# Tuning an antibody Fv against a Rhodobacterales Aha1 family protein

The starting design is an antibody Fv that sits mainly on its heavy chain (HC), with a smaller contribution from the light chain (LC). Its target is an Activator of Hsp90 ATPase 1 family protein from Rhodobacterales. All structures and binding effects described here are computed, and none has been measured.

Target sequence: MVDETHTGRLEIQRRYPHPVDRVFQAWTDAEHVKPWWGPADFTATQFENDFREGGAWRAVIVGPDGHSYGQSGRYTRIEANRLIAFTFRWDEDDAPDTEITVGFAPEGDRTLVTFRQSPFRDDESRTSHEAGWRECLDRLGARLGEGRR

Starting design: VH: EVQLQESGPSLVKPSQTLSLTCSVTGDFSPYYAYSWIRKFPGNKLEYMGYIGYAGLTYYHPSLKSRISITRDTSKNQYYLQLNSVTTEDTATYYCARGLLEYWGQGTSVTVSS VL: DIVLTQSPATLSVTPGDSVSLSCRASQSVNNYLHWYQQKSHESPRLLIKYASQLMSGIPSRFSGSGSGTDFTLSINSVETEDFGMYFCQQSKTKLFTFGGGTKLEIK

Predicted starting complex, target first:
Amino acid sequence: MVDETHTGRLEIQRRYPHPVDRVFQAWTDAEHVKPWWGPADFTATQFENDFREGGAWRAVIVGPDGHSYGQSGRYTRIEANRLIAFTFRWDEDDAPDTEITVGFAPEGDRTLVTFRQSPFRDDESRTSHEAGWRECLDRLGARLGEGRR
Amino acid sequence: EVQLQESGPSLVKPSQTLSLTCSVTGDFSPYYAYSWIRKFPGNKLEYMGYIGYAGLTYYHPSLKSRISITRDTSKNQYYLQLNSVTTEDTATYYCARGLLEYWGQGTSVTVSS
Amino acid sequence: DIVLTQSPATLSVTPGDSVSLSCRASQSVNNYLHWYQQKSHESPRLLIKYASQLMSGIPSRFSGSGSGTDFTLSINSVETEDFGMYFCQQSKTKLFTFGGGTKLEIK
């Protein structure tokens, strides 16, 4: 099967050993999102959201070298335990917004998450975002494991 | 340990484009910002801009209309283009990483006819 | 732009003297103020980050202090290898700015 992630869009899948309501909840409140938001070795120093359709969200992430990057967008669709869609932009960039969709599918007592983002202006941006989101989604998995205690 | 080295022409004519390359060896990270800085005659340092995470760039406002910073992560290189140069662009050009803890050796560029 | 004003412009001293170099910011930079040394024919070298954090490999005779708008680089007992230019730089904003420098020279 040919890779469908070049030019214009990306797709990442992750399976978490947690029920769908728990995995979905990790995306809803800023205090639950902030600890896992960003690539490995990044720290989200701000995360705020109004978790409803039309609500705004914003974040600041700080890289391992100390540079900060602002992010923001709006939620476009929320279907409890099934789908979260929101727009994404870098505050410092003049590129058009992208749309992210996060699909949640129960697989017994586990959850399949399908993360998609499009459209990207160029392959470098798409590739960088894919690498960062893969690390971010791994952090989500680690965060979910901590909560099981 | 990371090392940076600038390369490019030492002489450019007015109205032309200055193009420089920064080659990075050792510990390369795509999550770090990589910057261009220049030092004018008289020891004045000017931060020109960076390319950082996700390919995001930032440029000095006075240069924004004529500067471009790009990179090729497969070669561990990043680049400066400065269009429409004048004699006031004569300087030593440095590349640097992060919050400027690592600097290249610098390359002297003269703009004259 | 955040303007950094360094003083004095030139400081002439004898090896063994202790000196203080000043950097004043036009608005608060909190502790996002860094100090560099640049000797003749060399690139700048980061001495102190975040106002007071001495970089690995830098001699302990160097120290930094201050916050907000007023910052000081101190050299206790200047050695002959210390002569050169010293710059402060702020990283509070994405547009990094540098001070005009202090030349430390032999008397």

Numbering is sequential along each chain. Binder residues carry an HC or LC label, and unlabelled residues belong to the target.

In CDR-H2, HC Tyr53, Ala54 and Leu56 cover a largely aromatic patch made of the target's Pro39, Phe42, Tyr69 and Trp90. HC Tyr31 lies at its edge, while CDR-H1, CDR-H3 and CDR-L3 gather around the stretch from Pro64 to His67. Salt bridges join HC Arg71 to Glu124 and LC Lys94 to Glu92.

## Step 1: HC Y31F, Y32K and G98S

With HC Y31F, Y32K and G98S, the design scores far below the start. No reliable pose emerges, so only the old contacts offer clues. HC Phe31 lacks the hydroxyl that let tyrosine hydrogen-bond to Glu135, and HC Lys32 removes a ring that rested on Pro64 and Asp65. HC Ser98 adds a side chain where the glycine backbone bonded to His67. Any of these could be responsible.

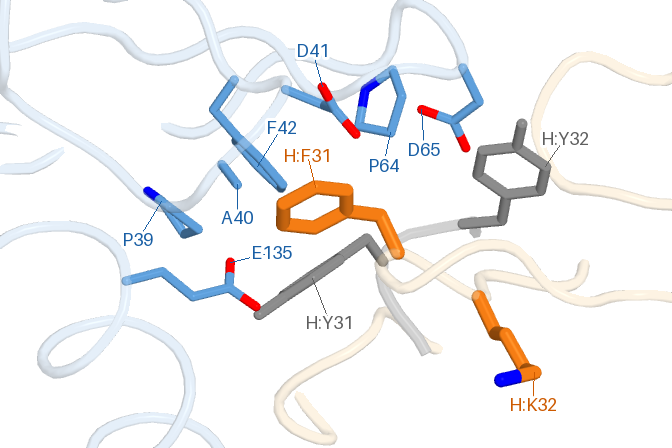
HC Y31F and Y32K, laid onto the earlier pose near Phe42, Pro64, Asp65 and Glu135, with old side chains gray, new ones orange and target residues blue. Throughout, dashed lines are the polar contacts of just the one model drawn; some don't hold up in repeat predictions, and the text doesn't count them.

## Step 2: HC Y53V

HC Y53V alone makes predicted binding much weaker. The tyrosine lay against Pro39, Phe42, Tyr69 and Trp90, with a backbone hydrogen bond to Tyr69, whereas the valine variant cannot be placed with confidence. Valine is hydrophobic but much shorter, so this design probably depends on the ring's reach across the patch.

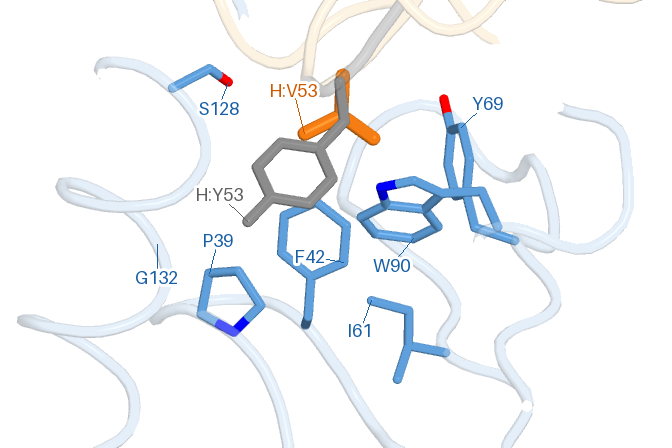
HC Y53V beside the target's Pro39, Phe42, Tyr69 and Trp90.

## Step 3: HC Y50N, HC L56F and LC K94R

Combining HC Y50N, HC L56F and LC K94R ranks far worse, and the docking becomes uncertain. HC Tyr50 had rested on His67, and HC Leu56 had fitted against Tyr69, Trp90 and Asp93. Asparagine offers less surface, while phenylalanine needs more room. LC Arg94 keeps the charge that paired with Glu92 but changes its geometry. The individual effects cannot be separated.

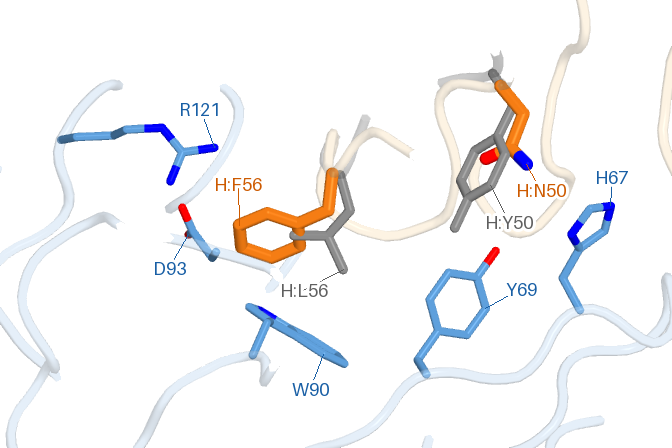
HC L56F and Y50N near the target's His67, Tyr69, Trp90 and Asp93.

## Step 4: HC Y31L, Y53N and L56R

Predicted affinity decreases sharply with HC Y31L, Y53N and L56R. The model finds no convincing arrangement. HC Leu31 cannot make the side-chain hydrogen bond to Glu135, and HC Asn53 and Arg56 bring polar groups to where a ring and a leucine covered Tyr69 and Trp90. Lost nonpolar packing is a plausible cause.

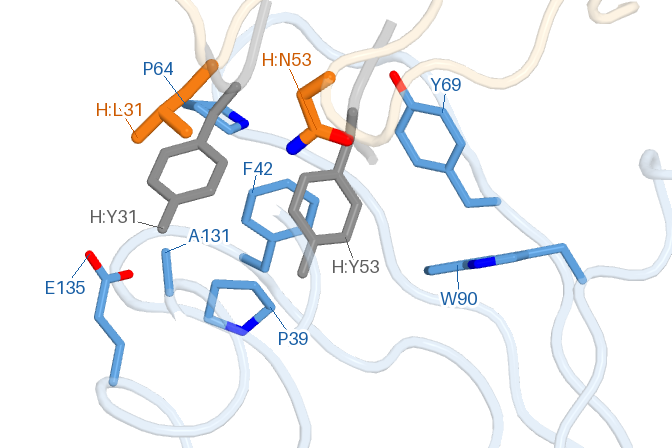
HC Y53N and Y31L, overlaid on the earlier pose beside Phe42, Tyr69, Trp90 and Glu135.

## Step 5: HC G55A

HC G55A scores above the starting design. The glycine in CDR-H2 had no consistent contact, but the alanine packs against Glu124 on a target helix. Its methyl group may fill a small gap, and alanine may also stiffen the loop. Although HC Leu99 loses its contact with Asp65, this becomes the best design so far.

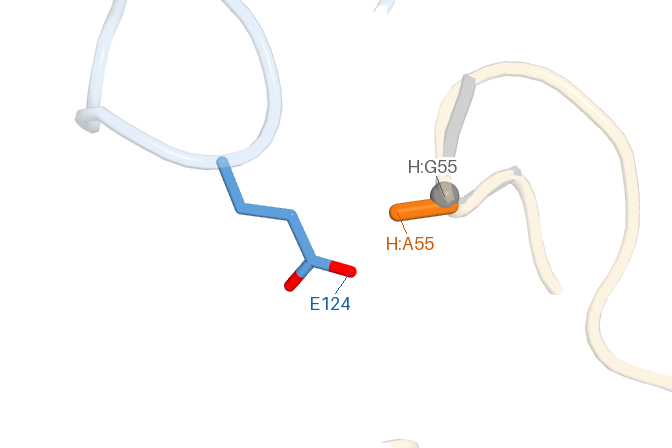
HC G55A next to the target's Glu124.

## Step 6: HC Y31K, Y53V and L99I

Adding HC Y31K, Y53V and L99I gives a design that ranks worse than the best so far. HC Lys31 forms salt bridges with Asp41 and Glu135 and a hydrogen bond to the Ala40 backbone. HC Val53 still touches Phe42, Tyr69 and Trp90, but loses Pro39 and the backbone bond to Tyr69. HC Ile99 contacts Asp65 instead of Gly66 and His67.

The pose moves, and HC Thr73 gains hydrogen bonding to Glu124 while HC Ala33 and Gly98 lose hold of His67. The gains apparently fail to cover the losses, so the set is dropped.

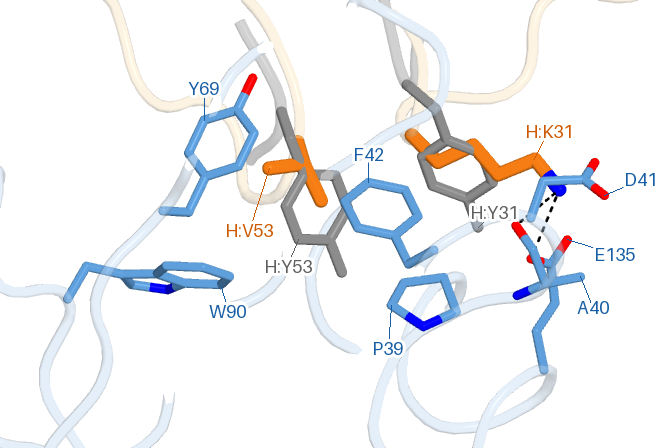
HC Y31K and Y53V among the target's Asp41, Phe42, Tyr69, Trp90 and Glu135.

## Step 7: HC G52A

With HC G52A, predicted binding is weaker. The glycine only grazed Tyr69, and the alanine now packs against it. However, neighbouring HC Tyr53 loses both its packing and its backbone hydrogen bond to that residue. The methyl seems to act as a wedge, making a small contact at the expense of better ones.

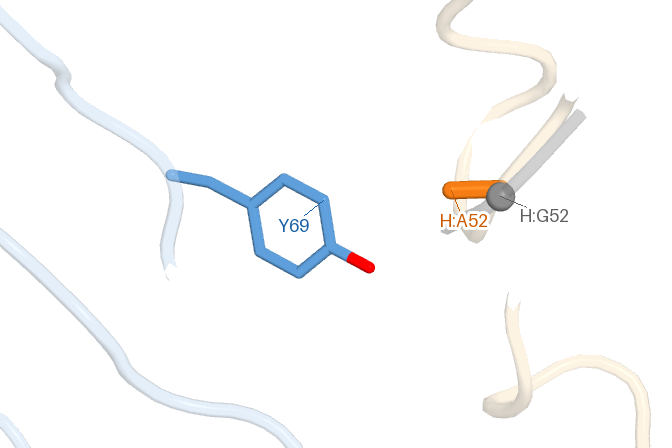
HC G52A against the target's Tyr69.

## Step 8: HC Y53V

HC Y53V, now on the design carrying HC Ala55, scores far below the best design so far. As in step 2, no dependable pose replaces the one in which tyrosine spanned the aromatic patch. The added contact with Glu124 is evidently too little to support the shorter side chain.

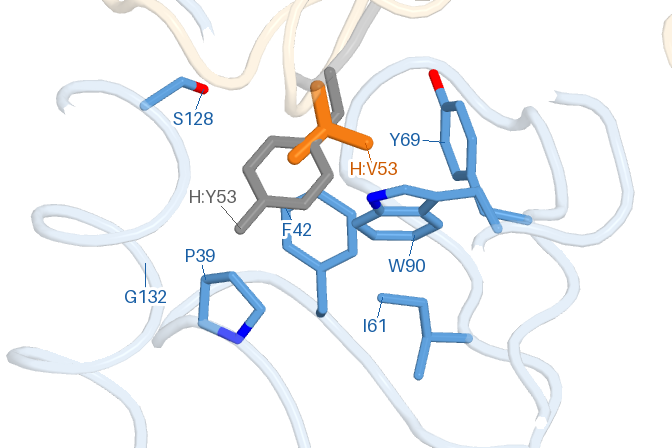
HC Y53V facing the target's Pro39, Phe42, Tyr69 and Trp90.

## Step 9: HC Y50S, Y53T and A54V

The CDR-H2 replacements HC Y50S, Y53T and A54V bring a large decrease in predicted affinity. The binding mode is unresolved. Small hydroxyl-bearing residues replace the rings that covered His67 and the aromatic patch, and valine adds bulk where alanine already touched Trp90. Shortening HC position 53 could be enough, given step 8, but the others may contribute.

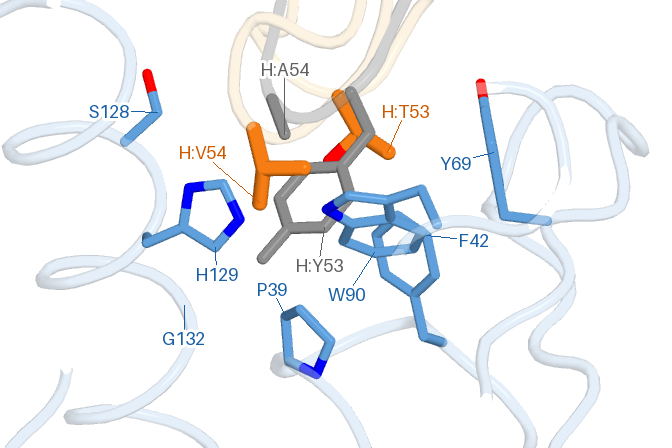
HC Y53T and A54V near the target's Phe42, Tyr69, Trp90 and His129.

## Step 10: HC Y32D, HC Y53G and LC K94Y

Together, HC Y32D, HC Y53G and LC K94Y rank far worse. Without a trustworthy pose, the chemistry is only suggestive. HC Asp32 puts a negative charge where tyrosine lay against Asp65, and HC Gly53 has no side chain to cover the patch. LC Tyr94 gives up the charge behind the salt bridge to Glu92.

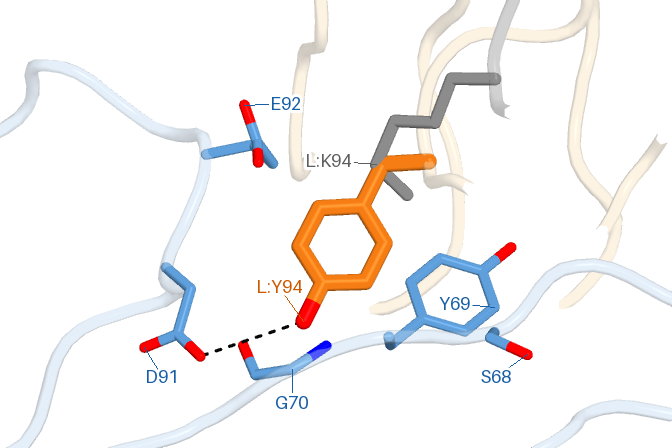
LC K94Y beside the target's Ser68, Asp91 and Glu92.

## Step 11: HC L99I

On its own, HC L99I decreases predicted affinity. Leucine in CDR-H3 lay against Gly66 and His67, whereas isoleucine keeps only Gly66. LC Lys94 also loses its hydrogen bond to the Ser68 backbone. The two side chains are the same size, so branching nearer the backbone probably fits this surface less well.

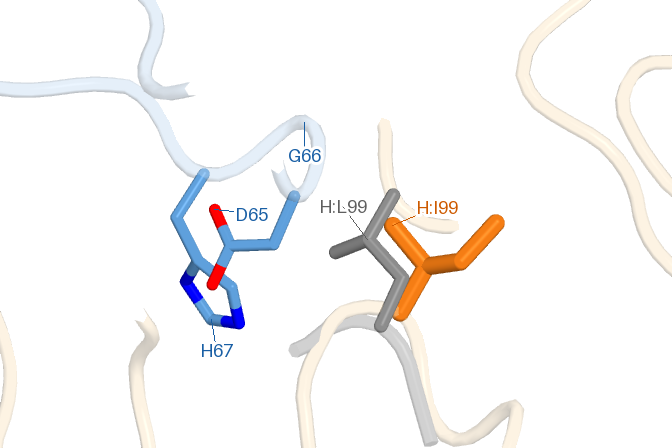
HC L99I alongside the target's Asp65, Gly66 and His67.

## Step 12: HC Y31F, G98V and L99Q

Predicted binding is far weaker after HC Y31F, G98V and L99Q. The complex has no well-defined pose. HC Phe31 again lacks a hydroxyl for Glu135, HC Val98 may crowd the backbone bond to His67, and HC Gln99 makes a nonpolar contact polar. As in step 1, HC positions 31 and 98 change together, so neither can be singled out.

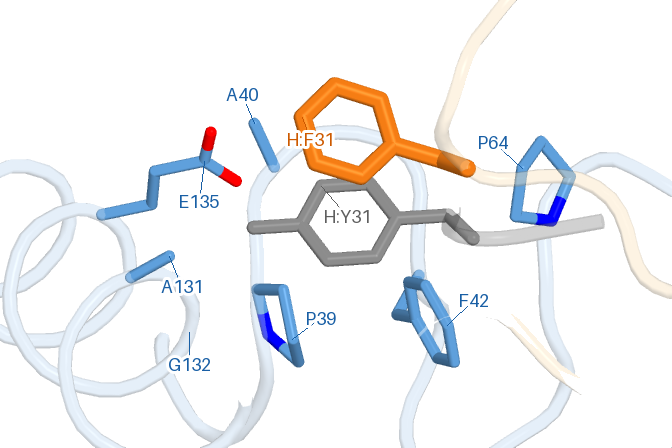
HC Y31F, superimposed on the earlier pose near Pro39, Phe42, Pro64 and Glu135.

## Step 13: HC L99I, LC L54S and LC F96Y

The combination of HC L99I, LC L54S and LC F96Y ranks about level with the best design so far. HC Ile99 merely brushes Asp65, and LC position 54 makes no lasting contact before or after. LC Phe96 had come to barely reach His67, but tyrosine packs against it and adds a hydrogen bond. That may offset the cost of isoleucine seen in step 11. The set is not carried forward.

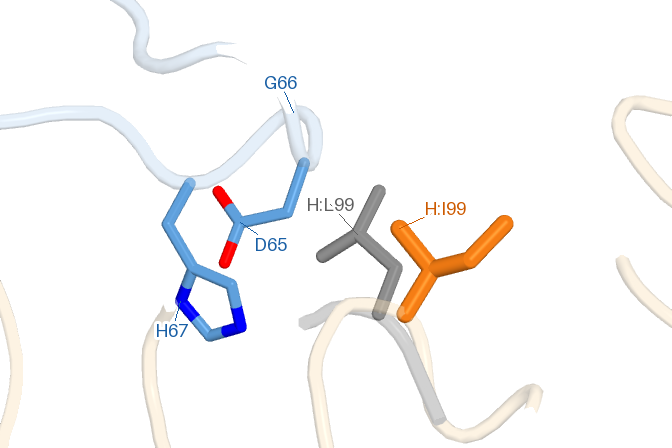
HC L99I near the target's Asp65, Gly66 and His67.

## Step 14: HC Y31K, HC L99I and LC M55V

Predicted affinity increases with HC Y31K, HC L99I and LC M55V. HC Lys31 keeps the packing on Phe42 and Pro64, replaces the hydrogen bond to Glu135 with a salt bridge, and bonds to the Ala40 backbone. HC Ile99 only skims Asp65 and His67, and LC position 55 has no regular contact as either residue.

Lysine is a plausible contributor, since its long chain can pack while its charged tip reaches the acid, but no variant isolates it. Unlike in step 6, HC Tyr53 is still present. All three replacements enter the best design so far.

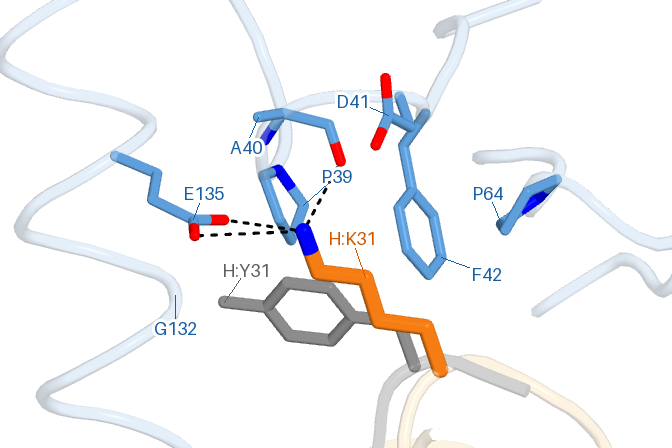
HC Y31K with the target's Ala40, Phe42, Pro64 and Glu135.

## Step 15: HC A33K, Y53V and T57K

With HC A33K, Y53V and T57K, the design scores above the best so far. HC Ala33 offered a backbone bond to Asp65 and packing on His67, whereas lysine forms a salt bridge with the former and a hydrogen bond with the latter. HC Thr57 hardly touched Glu92, but lysine pairs with Glu124. HC Val53 retains only Phe42 and Tyr69.

The Fv settles differently, with HC Pro30 meeting Ser128 and Ala131 and HC Lys31 gaining a salt bridge to Asp41. HC Lys31 and Tyr32 leave Pro64, and the latter also leaves Asp65. The new charge pairs may make the large ring dispensable, although valine could be tolerated rather than helpful. All three replacements are kept.

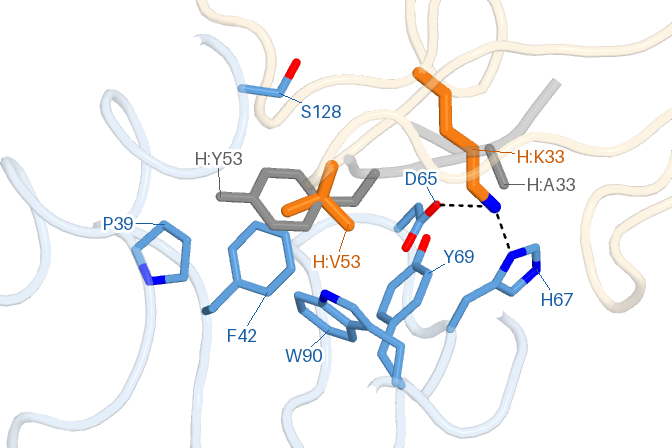
HC Y53V and A33K near the target's Phe42, Asp65, His67 and Tyr69.

## The final design

The step 15 design is the best overall and ranks far better than the start, with a confidently predicted interface. It carries HC Y31K, A33K, Y53V, G55A, T57K and L99I, plus LC M55V.

Final design: VH: EVQLQESGPSLVKPSQTLSLTCSVTGDFSPKYKYSWIRKFPGNKLEYMGYIGVAALKYYHPSLKSRISITRDTSKNQYYLQLNSVTTEDTATYYCARGILEYWGQGTSVTVSS VL: DIVLTQSPATLSVTPGDSVSLSCRASQSVNNYLHWYQQKSHESPRLLIKYASQLVSGIPSRFSGSGSGTDFTLSINSVETEDFGMYFCQQSKTKLFTFGGGTKLEIK

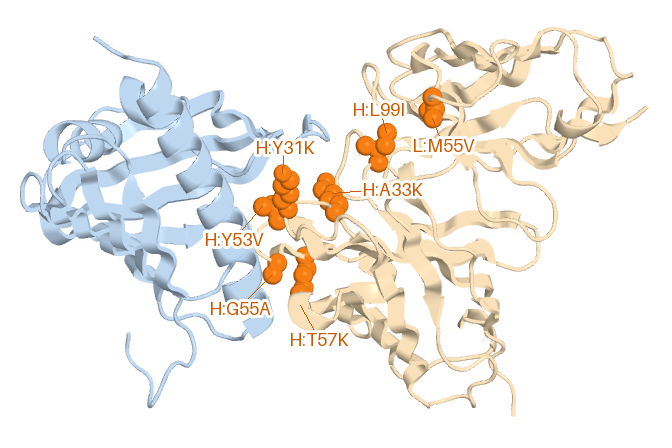
The final complex, with the target pale blue, the binder pale orange and side chains that differ from the start as orange spheres.

## What this target wants from a binder

The predictions favor positive charges around a hydrophobic centre. Lysines suit the acidic rim: HC Lys31 for Asp41 and Glu135, HC Lys33 for Asp65, HC Lys57 for Glu124 and LC Lys94 for Glu92. The new lysines arrived with other replacements, so their individual value is inferred.

At the centre, the predictions favor nonpolar side chains at HC positions 53, 54 and 56 to cover Phe42, Tyr69 and Trp90. Tyrosine is the safer choice at HC position 53, as valine appears in a better-ranking design only alongside the new lysines and a shifted pose. His67 has a polar partner in both the starting and final designs, ending with HC Lys33 and backbone bonds involving LC Ser91 and Lys92.

Small residues need placing individually: alanine is favored at HC position 55, but glycine at 52. The predictions argue against shortening HC Tyr53 or swapping HC Leu99 for isoleucine without support elsewhere. They also suggest caution with polar residues over the aromatic patch and with added bulk at HC position 98, although those were tried only in combinations.